The target is an archaeal protein annotated as containing the RNA-binding PUA-like domain of rRNA small subunit methyltransferase F, and the sequence used here may be only one domain of it. Its binding site spans helices, strands and loops, with aliphatic side chains and tyrosines set among polar and charged groups.

Target sequence: MLASLNLEKKTQILDYCKERFDISKKIFDDYNWYLGSKNRIFIGPDKIERINPESIGICVFRLNKTPKPTTNFLQLFGNQIYKNVIELNKKQTTDYCNGLNLEPETDVKPGFVIVKYKKITLGCGHWNGNLLKNQIPKSRFCKINYL

The binder is an antibody Fv with these starting sequences: VH: DVQLQESGPSLVKPSQTLSLTCSVTGDSITGFQSSWIRKFPGNRLEYMGYVSLGGLTFYNPSLKSRISITRDTSKNQYYLDLNSVTTEDTATYYCANKQLFYWGQGTLVTVSA VL: DIVLTQSPATLSVTPGNSVSLSCRASQSVETKVHWYQQKSHESPRLLIKAASQRHSGIPSRFSGSGSGTDFTLSINSVETEDFGMYFCQQFYTSMYTFGGGTKLEIK

Folding the sequences together gives this model.
């Protein structure tokens, strides 16, 4: 069951998107926001005729202390993200897709990051300043050409 | 690499529906999001809209009553339907990814009696 | 809608010289502007992302700058392959808009 997301939580998520990934808040003007179970945050199209928002909602965040973006978020909005991206080389991509954490050389600030190889978004990672922790769910790993 | 190819009729009569297909190769479209853009005679580019993950759409408000953008993930295809066309809809139509980084080659559609 | 105004409409340049192309937005779009090149009978080719970030494979003679409402594409030492149309595009909102283009031609 999805309930409308209150303004305080919506503001927190939009501020996070702007601060962390430099995504214009205006990008989100066309969506309605919902709170689901286990702190899952959903979006749907601008509200009009939809009777069952759960059937059209897409989970984009889990909101505990800080927003954690989902794979869906990256697929929907990764095209807006040019800040806090970690580019991997071929070897690092192979290791990352096999579930390993990495120690890349980067000046990205600690937090959640977008991990890419060439034109492919590999997924979300968590950068602590020394270690890039793999956040790709085992059931949702990306398929990358063997390197 | 993702590659995009537009296909459909090159001539459509006024009042009919213009229907185009964008075929995507080189990657699965499970996470791919397609945009449609058109270029009028005189080099004016107009963004038409997109379809995203889960079927979420955005349409240019000037087209909203006439446009539908859909996808079929089993065929790796995206579709543009533009209803009730007039000669003012004559343009080269492109499909692209949502970021507009990768464009198809374009297909000229002429609307003429 | 956010209107992007490009100037000049046509720019004639001798190869080897440097040029700057202007794109002005009707309201602030922060750094959310892309630049494209389109040659005759080709699809647009992305040059610069987010005002200043050169896209992969684009020669270093292309650069972008600006923020807010005023944006510039610079081509240092124009080569014959650079002639064609140049467009700016904003992605500040989901309603993407394009500038009217600048034609770069030899002379």
């Amino acid at each position: 069951m999805l309930a409308s997301l209150n303004l305080e939580k919506k503001t927190q998520i939009l501020d996070y998107c702007k601060e962390r990934f430099d995504i214009s808040k205006k990008i989100f003007d066309d969506y309605n926001w919902y709170l689901g179970s286990k702190n899952r945050i959903f979006i749907g199209p601008d509200k009009i005729e939809r009777i069952n928002p759960e059937s059209i909602g897409i989970c984009v965040f889990r909101l505990n202390k800080t927003p954690k973006p989902t794979t869906n978020f990256l697929q929907l909005f990764g095209n807006q993200i040019y800040k806090n991206v970690i580019e991997l080389n071929k070897k690092q991509t192979t290791d990352y897709c096999n579930g390993l954490n990495l120690e890349p050389e980067t000046d990205v600030k600690p937090g959640f990051v977008i991990v890419k190889y060439k034109k492919i978004t590999l997924g979300c990672g968590h950068w602590n300043g020394n270690l890039l922790k793999n956040q790709i769910p085992k059931s949702r790993f990306c398929k990358i050409n063997y390197l | 690499d993702v590659q995009l190819q537009e296909s459909g009729p090159s001539l459509v009569k006024p009042s009919q529906t213009l229907s185009l297909t964008c075929s995507v190769t080189g990657d699965s479209i499970t996470g791919f999001q397609s945009s449609w853009i058109r270029k009028f005679p005189g080099n004016r580019l107009e963004y038409m809209g997109y379809v995203s993950l889960g079927g979420l759409t955005f349409y240019n408000p000037s087209l909203k009553s006439r446009i539908s953008i859909t996808r079929d993930t089993s065929k790796n295809q995206y579709y543009l339907d533009l209803n009730s066309v007039t000669t003012e809809d004559t343009a080269t139509y492109y499909c692209a990814n949502k970021q507009l980084f990768y464009w198809g080659q374009g297909t000229l559609v002429t609307v003429s009696a | 809608d956010i209107v992007l105004t490009q100037s000049p409409a046509t720019l004639s340049v001798t190869p080897g010289n440097s040029v700057s192309l202007s794109c002005r937005a009707s309201q602030s779009v922060e750094t959310k502007v892309h630049w494209y090149q389109q040659k005759s009978h080709e699809s647009p080719r992305l040059l610069i992302k987010a005002a200043s970030q050169r896209h992969s494979g684009i020669p270093s003679r292309f650069s972008g700058s600006g923020s807010g409402t005023d944006f510039t594409l610079s081509i240092n030492s124009v080569e014959t392959e650079d002639f064609g149309m140049y467009f700016c595009q904003q992605f500040y909102t989901s309603m993407y808009t394009f500038g009217g283009g600048t034609k770069l031609e030899i002379k």

All structures and effects on binding are computed estimates that have not been tested experimentally. Binder residues carry a VH or VL prefix and are numbered sequentially along each chain, while residues without a prefix belong to the target. Each variant is made from the incumbent, the best design so far, and compared with it.

The first variant is VH S52T, in CDR-H2, where the serine only grazes L76. The predicted binding call is a large loss, and the starting design remains the incumbent. The variant cannot be placed reliably on the target, so there are no contacts to explain the result. Threonine branches right beside the backbone, which may disturb the shape of the loop.

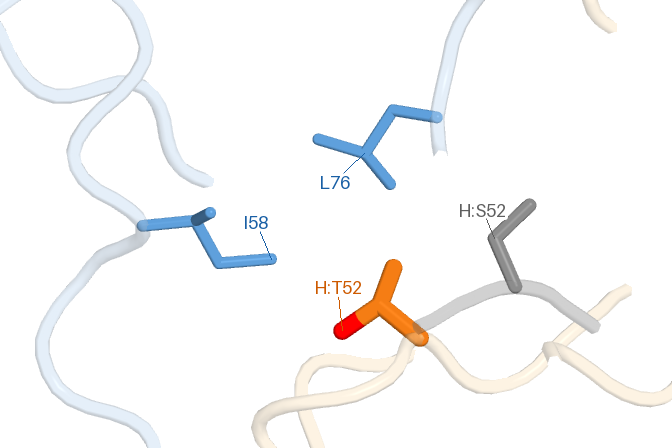
VH S52T near I58 and L76, with the old side chain in gray, the new one in orange and target residues in blue. These views use one predicted model apiece and draw its polar contacts as dashes; only those that persist from model to model count as bonds in the text.

VH L56A/VL A50F changes both chains. VH L56, in CDR-H2, rests against Y31, G44, P45 and I58, while VL A50, in CDR-L2, sits against Y82. The sequence containing the pair is predicted to bind far more loosely, and it is dropped. Its position on the target is uncertain. Alanine could leave a hydrophobic patch uncovered and phenylalanine could crowd Y82, but this variant cannot separate the two effects.

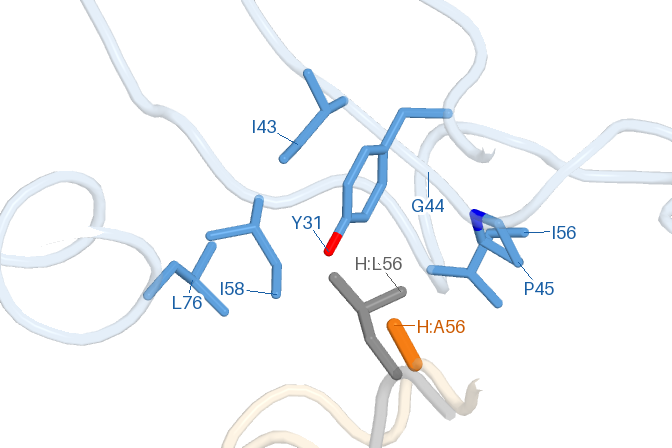
VH L56A overlaid on the incumbent's pose, with nearby residues including Y31, G44, P45 and I58.

VH L56S changes that leucine alone, putting a small polar side chain where it meets Y31, G44, P45 and I58. In terms of predicted binding, this makes the binder far inferior to the incumbent. Again no dependable complex emerges. Both variants that shorten VH L56 fare badly, which suggests that the patch needs the nonpolar bulk of leucine.

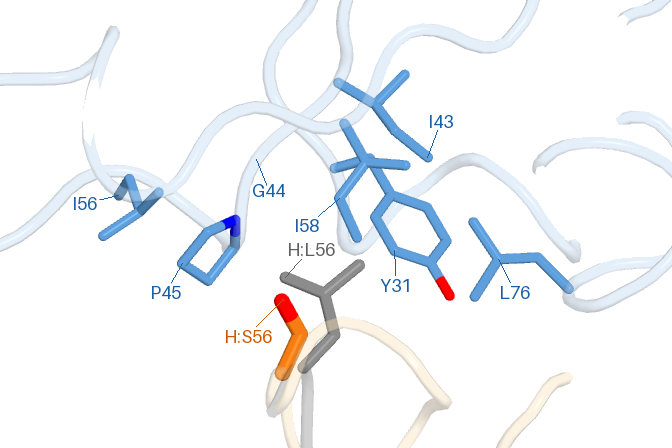
VH L56S overlaid on the incumbent's pose, beside Y31, G44, P45, I58 and their neighbors.

VH F58A removes a CDR-H2 aromatic ring that lies against D30. Modeling points to improved binding, and the variant becomes the incumbent. The alanine hardly reaches D30, which now forms a hydrogen bond with VL S94. VH Q99 also gains contact with Q80, while VH K98 loses its hydrogen bond to the L76 backbone and VL F91 loses its packing with Y82. A carboxylate is probably better served by a hydroxyl partner than by a nonpolar ring that screens it from water.

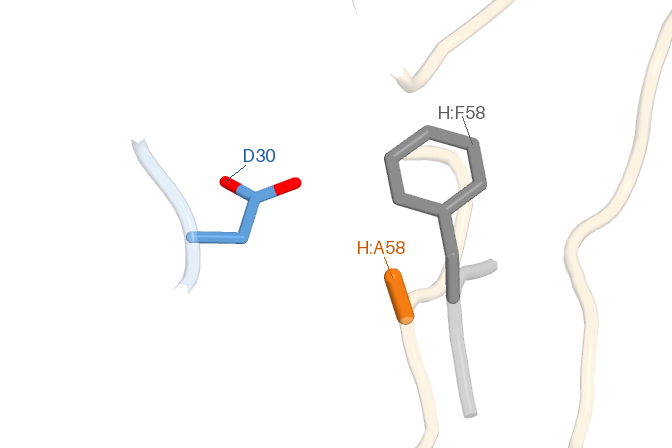
VH F58A beside D30.

Consider VH L53I/VL Y92N. In the incumbent, VH L53 of CDR-H2 brushes I58, N72 and Q75, and VL Y92 of CDR-L3 lies against S24 and K26, with a hydrogen bond from its backbone to S24. Predicted affinity is sharply lowered, so neither mutation is kept. No trustworthy pose is available to inspect. Losing the broad tyrosine surface, adding a branch near the CDR-H2 backbone, or both could be responsible.

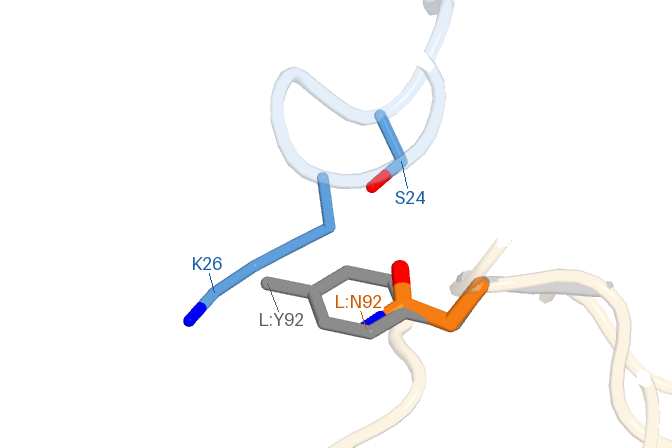
VL Y92N overlaid on the incumbent's pose, next to S24 and K26.

VH K98L replaces a CDR-H3 lysine that now makes only glancing contact with L76 and Q80. The computed call is a large gain, and the mutation joins VH F58A in the incumbent. The leucine itself merely skims Q80, but the packing around it shifts. VH L53 meets L76, VH L100 meets N79 and VL F91 returns to Y82, while contacts from VH Q33 to L76, VH Q99 to N79 and VL Q53 to Y82 lapse. The benefit may come from removing a charge that has no good partner at the interface, letting the neighboring loops settle.

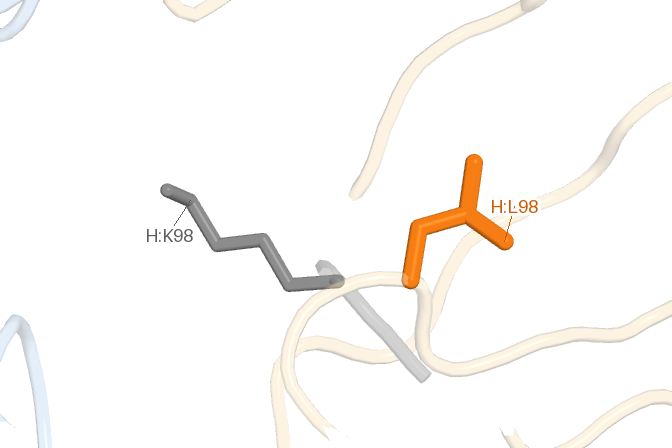
VH K98L with the earlier binder overlaid on the new pose and no target residue close enough to draw.

VL S94T adds a methyl group to the CDR-L3 serine that hydrogen-bonds to D30. This sequence is expected to bind much more loosely, and the serine stays. The threonine leans on I27 and no longer bonds to D30. Elsewhere some packing is gained, but that of VH Q99 with Q80, VH L100 with N79 and VL K32 with D22 is lost. The methyl probably turns the hydroxyl away from its partner, showing how a conservative substitution can keep a functional group yet spoil its geometry.

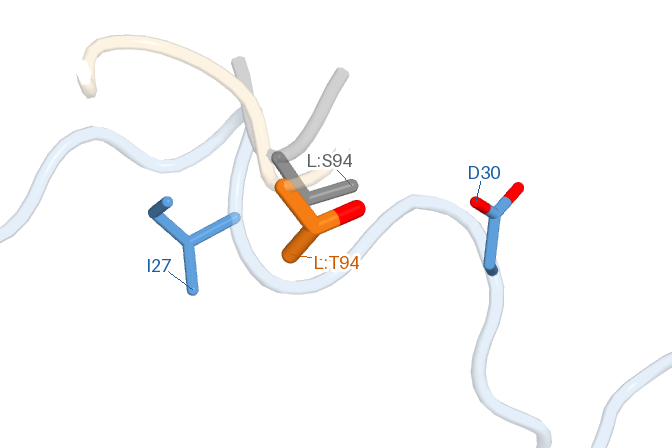
VL S94T with I27 and D30.

VH G54R puts a long, charged side chain on a CDR-H2 glycine that lightly touches S55 and I58. In modeled binding, the variant falls far below the incumbent. The arginine lies against I58 without forming a salt bridge. VH Q99 gains a hydrogen bond to the Q75 backbone, but CDR-H3 loses packing with Q80 and N79. The loop likely depends on the small size or backbone freedom of glycine to fit here.

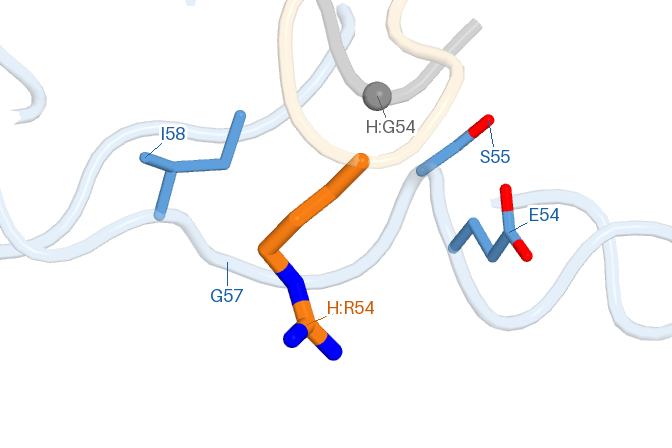
VH G54R among E54, S55, G57 and I58.

VL F91S takes away a CDR-L3 ring that presses against Y82. The prediction is severely impaired binding, so the phenylalanine is retained. Serine makes only faint contact with I27, and the hydrogen bond from VL Y96 to Q80 disappears. A new salt bridge between VH R71 and E54 does not compensate. The ring plausibly both covers Y82 and holds nearby polar groups in position.

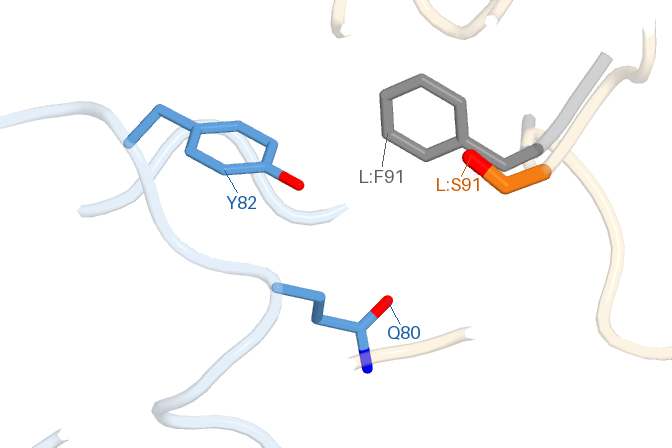
VL F91S with Q80 and Y82.

Consider VH S52Y, which returns to the serine at the edge of L76. Relative to the incumbent, computed affinity is lowered, and the variant is set aside. The tyrosine nevertheless contacts I58, N72, Q75 and L76 and hydrogen-bonds to N72 and Q75. VH Q33 and VH Q99 gain contacts too, but VH L53 loses N72 and L76, and VH L100 loses N79. The ring may be displacing packing that is worth more than what it adds. Neither larger residue tried here matches serine.

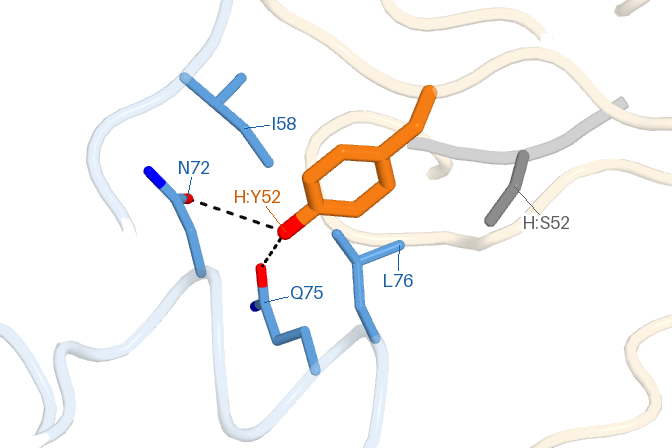
VH S52Y with I58, N72, Q75 and L76.

VL Q53I/VL H55E alters two positions in CDR-L2. The glutamine is in marginal contact with Y82, and the histidine has no consistent target partner. The predicted call for the pair is a gain, and both mutations enter the incumbent. VL I53 packs against Y82, VL E55 just reaches K119, and the backbone of VH L100 gains a hydrogen bond to K119. Isoleucine offers the tyrosine a nonpolar surface, and glutamate may attract the lysine, although no salt bridge is seen. Neither mutation is tried alone, so the credit cannot be divided.

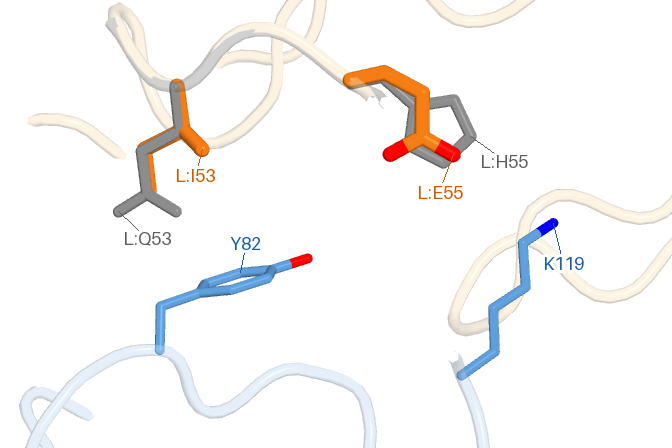
VL Q53I/VL H55E with Y82 and K119.

VH G31L adds a side chain to a CDR-H1 glycine that grazes Q75. The sequence containing it is predicted to bind more loosely and is not carried forward. Leucine makes no more of Q75 than glycine does, and the hydrogen bonds from VH Q99 to Q80 and from the VH L100 backbone to K119 are lost. The extra bulk may unsettle CDR-H3 without finding a surface of its own.

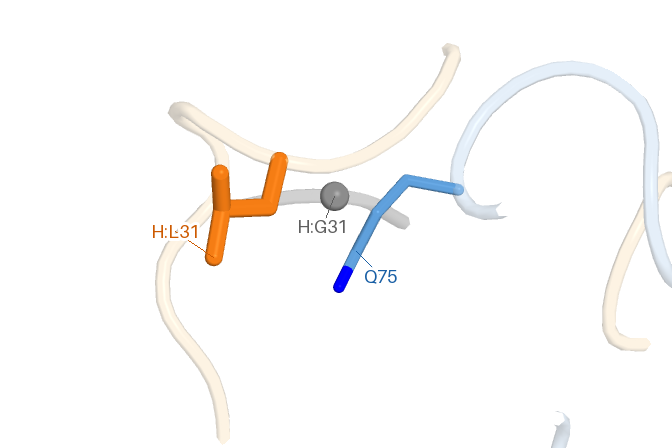
VH G31L beside Q75.

VH G54S/VH Q99T changes CDR-H2 and CDR-H3 together. In the incumbent, the VH G54 backbone hydrogen-bonds to S55, while VH Q99 bonds to the L76 backbone and to Q80, against which it also rests. The pair is expected to make the binder far inferior. Those hydrogen bonds vanish, with the serine lying against I58 and the threonine bonding to N79 through its backbone. VH L53 also loses N72, and VH L100 loses its bond to K119. Serine may hinder the close approach that glycine allows, and threonine is probably too short to stand in for glutamine, but their separate costs are unknown.

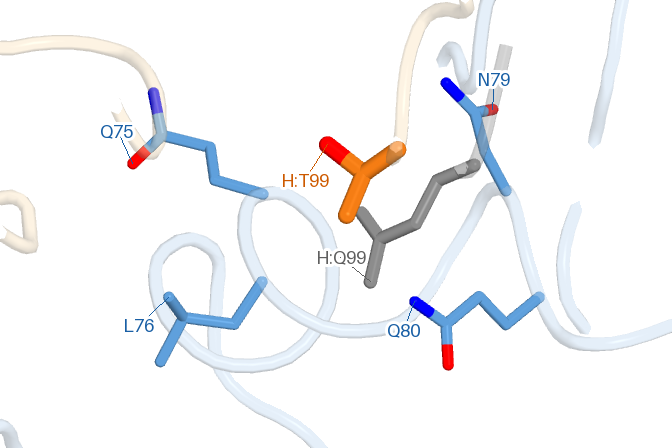
VH Q99T with Q75, L76, N79 and Q80.

VL M95N replaces a CDR-L3 methionine that has no lasting contact with the target. Modeled binding is essentially unaltered, and the incumbent stands. The asparagine finds no steady partner either. Its neighbors gain packing with Q80, K26 and I27, while the bond between VH L100 and K119 is lost. This side chain appears to contribute little directly.

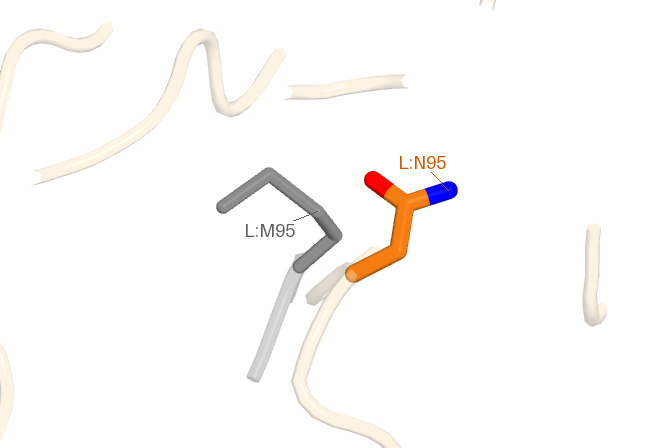
VL M95N, with no target residue close enough to draw.

The best design overall carries VH F58A/VH K98L/VL Q53I/VL H55E. It is predicted to bind far better than the starting design, and its interface is modeled with confidence.

Final sequences: VH: DVQLQESGPSLVKPSQTLSLTCSVTGDSITGFQSSWIRKFPGNRLEYMGYVSLGGLTAYNPSLKSRISITRDTSKNQYYLDLNSVTTEDTATYYCANLQLFYWGQGTLVTVSA VL: DIVLTQSPATLSVTPGNSVSLSCRASQSVETKVHWYQQKSHESPRLLIKAASIRESGIPSRFSGSGSGTDFTLSINSVETEDFGMYFCQQFYTSMYTFGGGTKLEIK

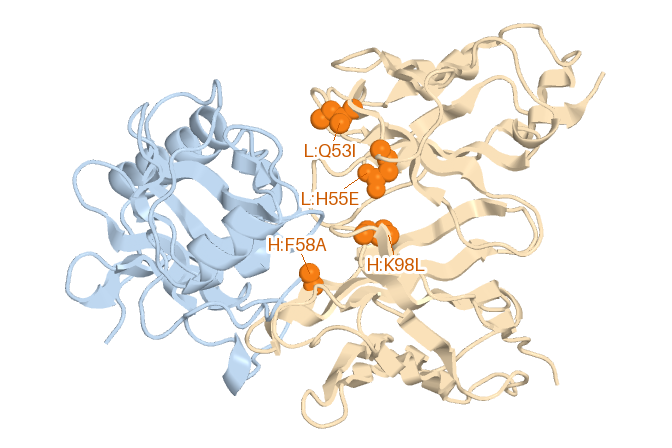
The whole final complex, with the target in pale blue, the binder in pale orange and side chains that differ from the start as orange spheres.

For this target, the predictions favor nonpolar cover over two areas. Leucines at VH 53 and VH 56 lie across the surface formed by Y31, P45, I58, N72 and L76. Around Y82, the aromatic VL F91 works alongside VL K49, VL A50 and VL I53, the last of which is favored in combination with a glutamate at VL 55, near K119.

The preferred polar contacts seem to depend on exact size and reach. Serine at VL 94 pairs with D30, glutamine at VH 99 reaches Q80 and the L76 backbone, and glycine at VH 54 brings the loop backbone up to S55. The modeled interface also has VL Y92 against S24 and K26, hydrogen bonds from VH Y50 to Y31 and VL Y96 to Q80, and salt bridges from VL E30 to K18 and VL K32 to D22, though none of these positions is varied alone.

The predictions also favor a small residue at VH 58 and leucine over lysine at VH 98. They argue against trimming VH L56 or VL F91, and against enlarging VH G31, VH S52, VH G54 or VL S94, even where the larger side chain makes new contacts.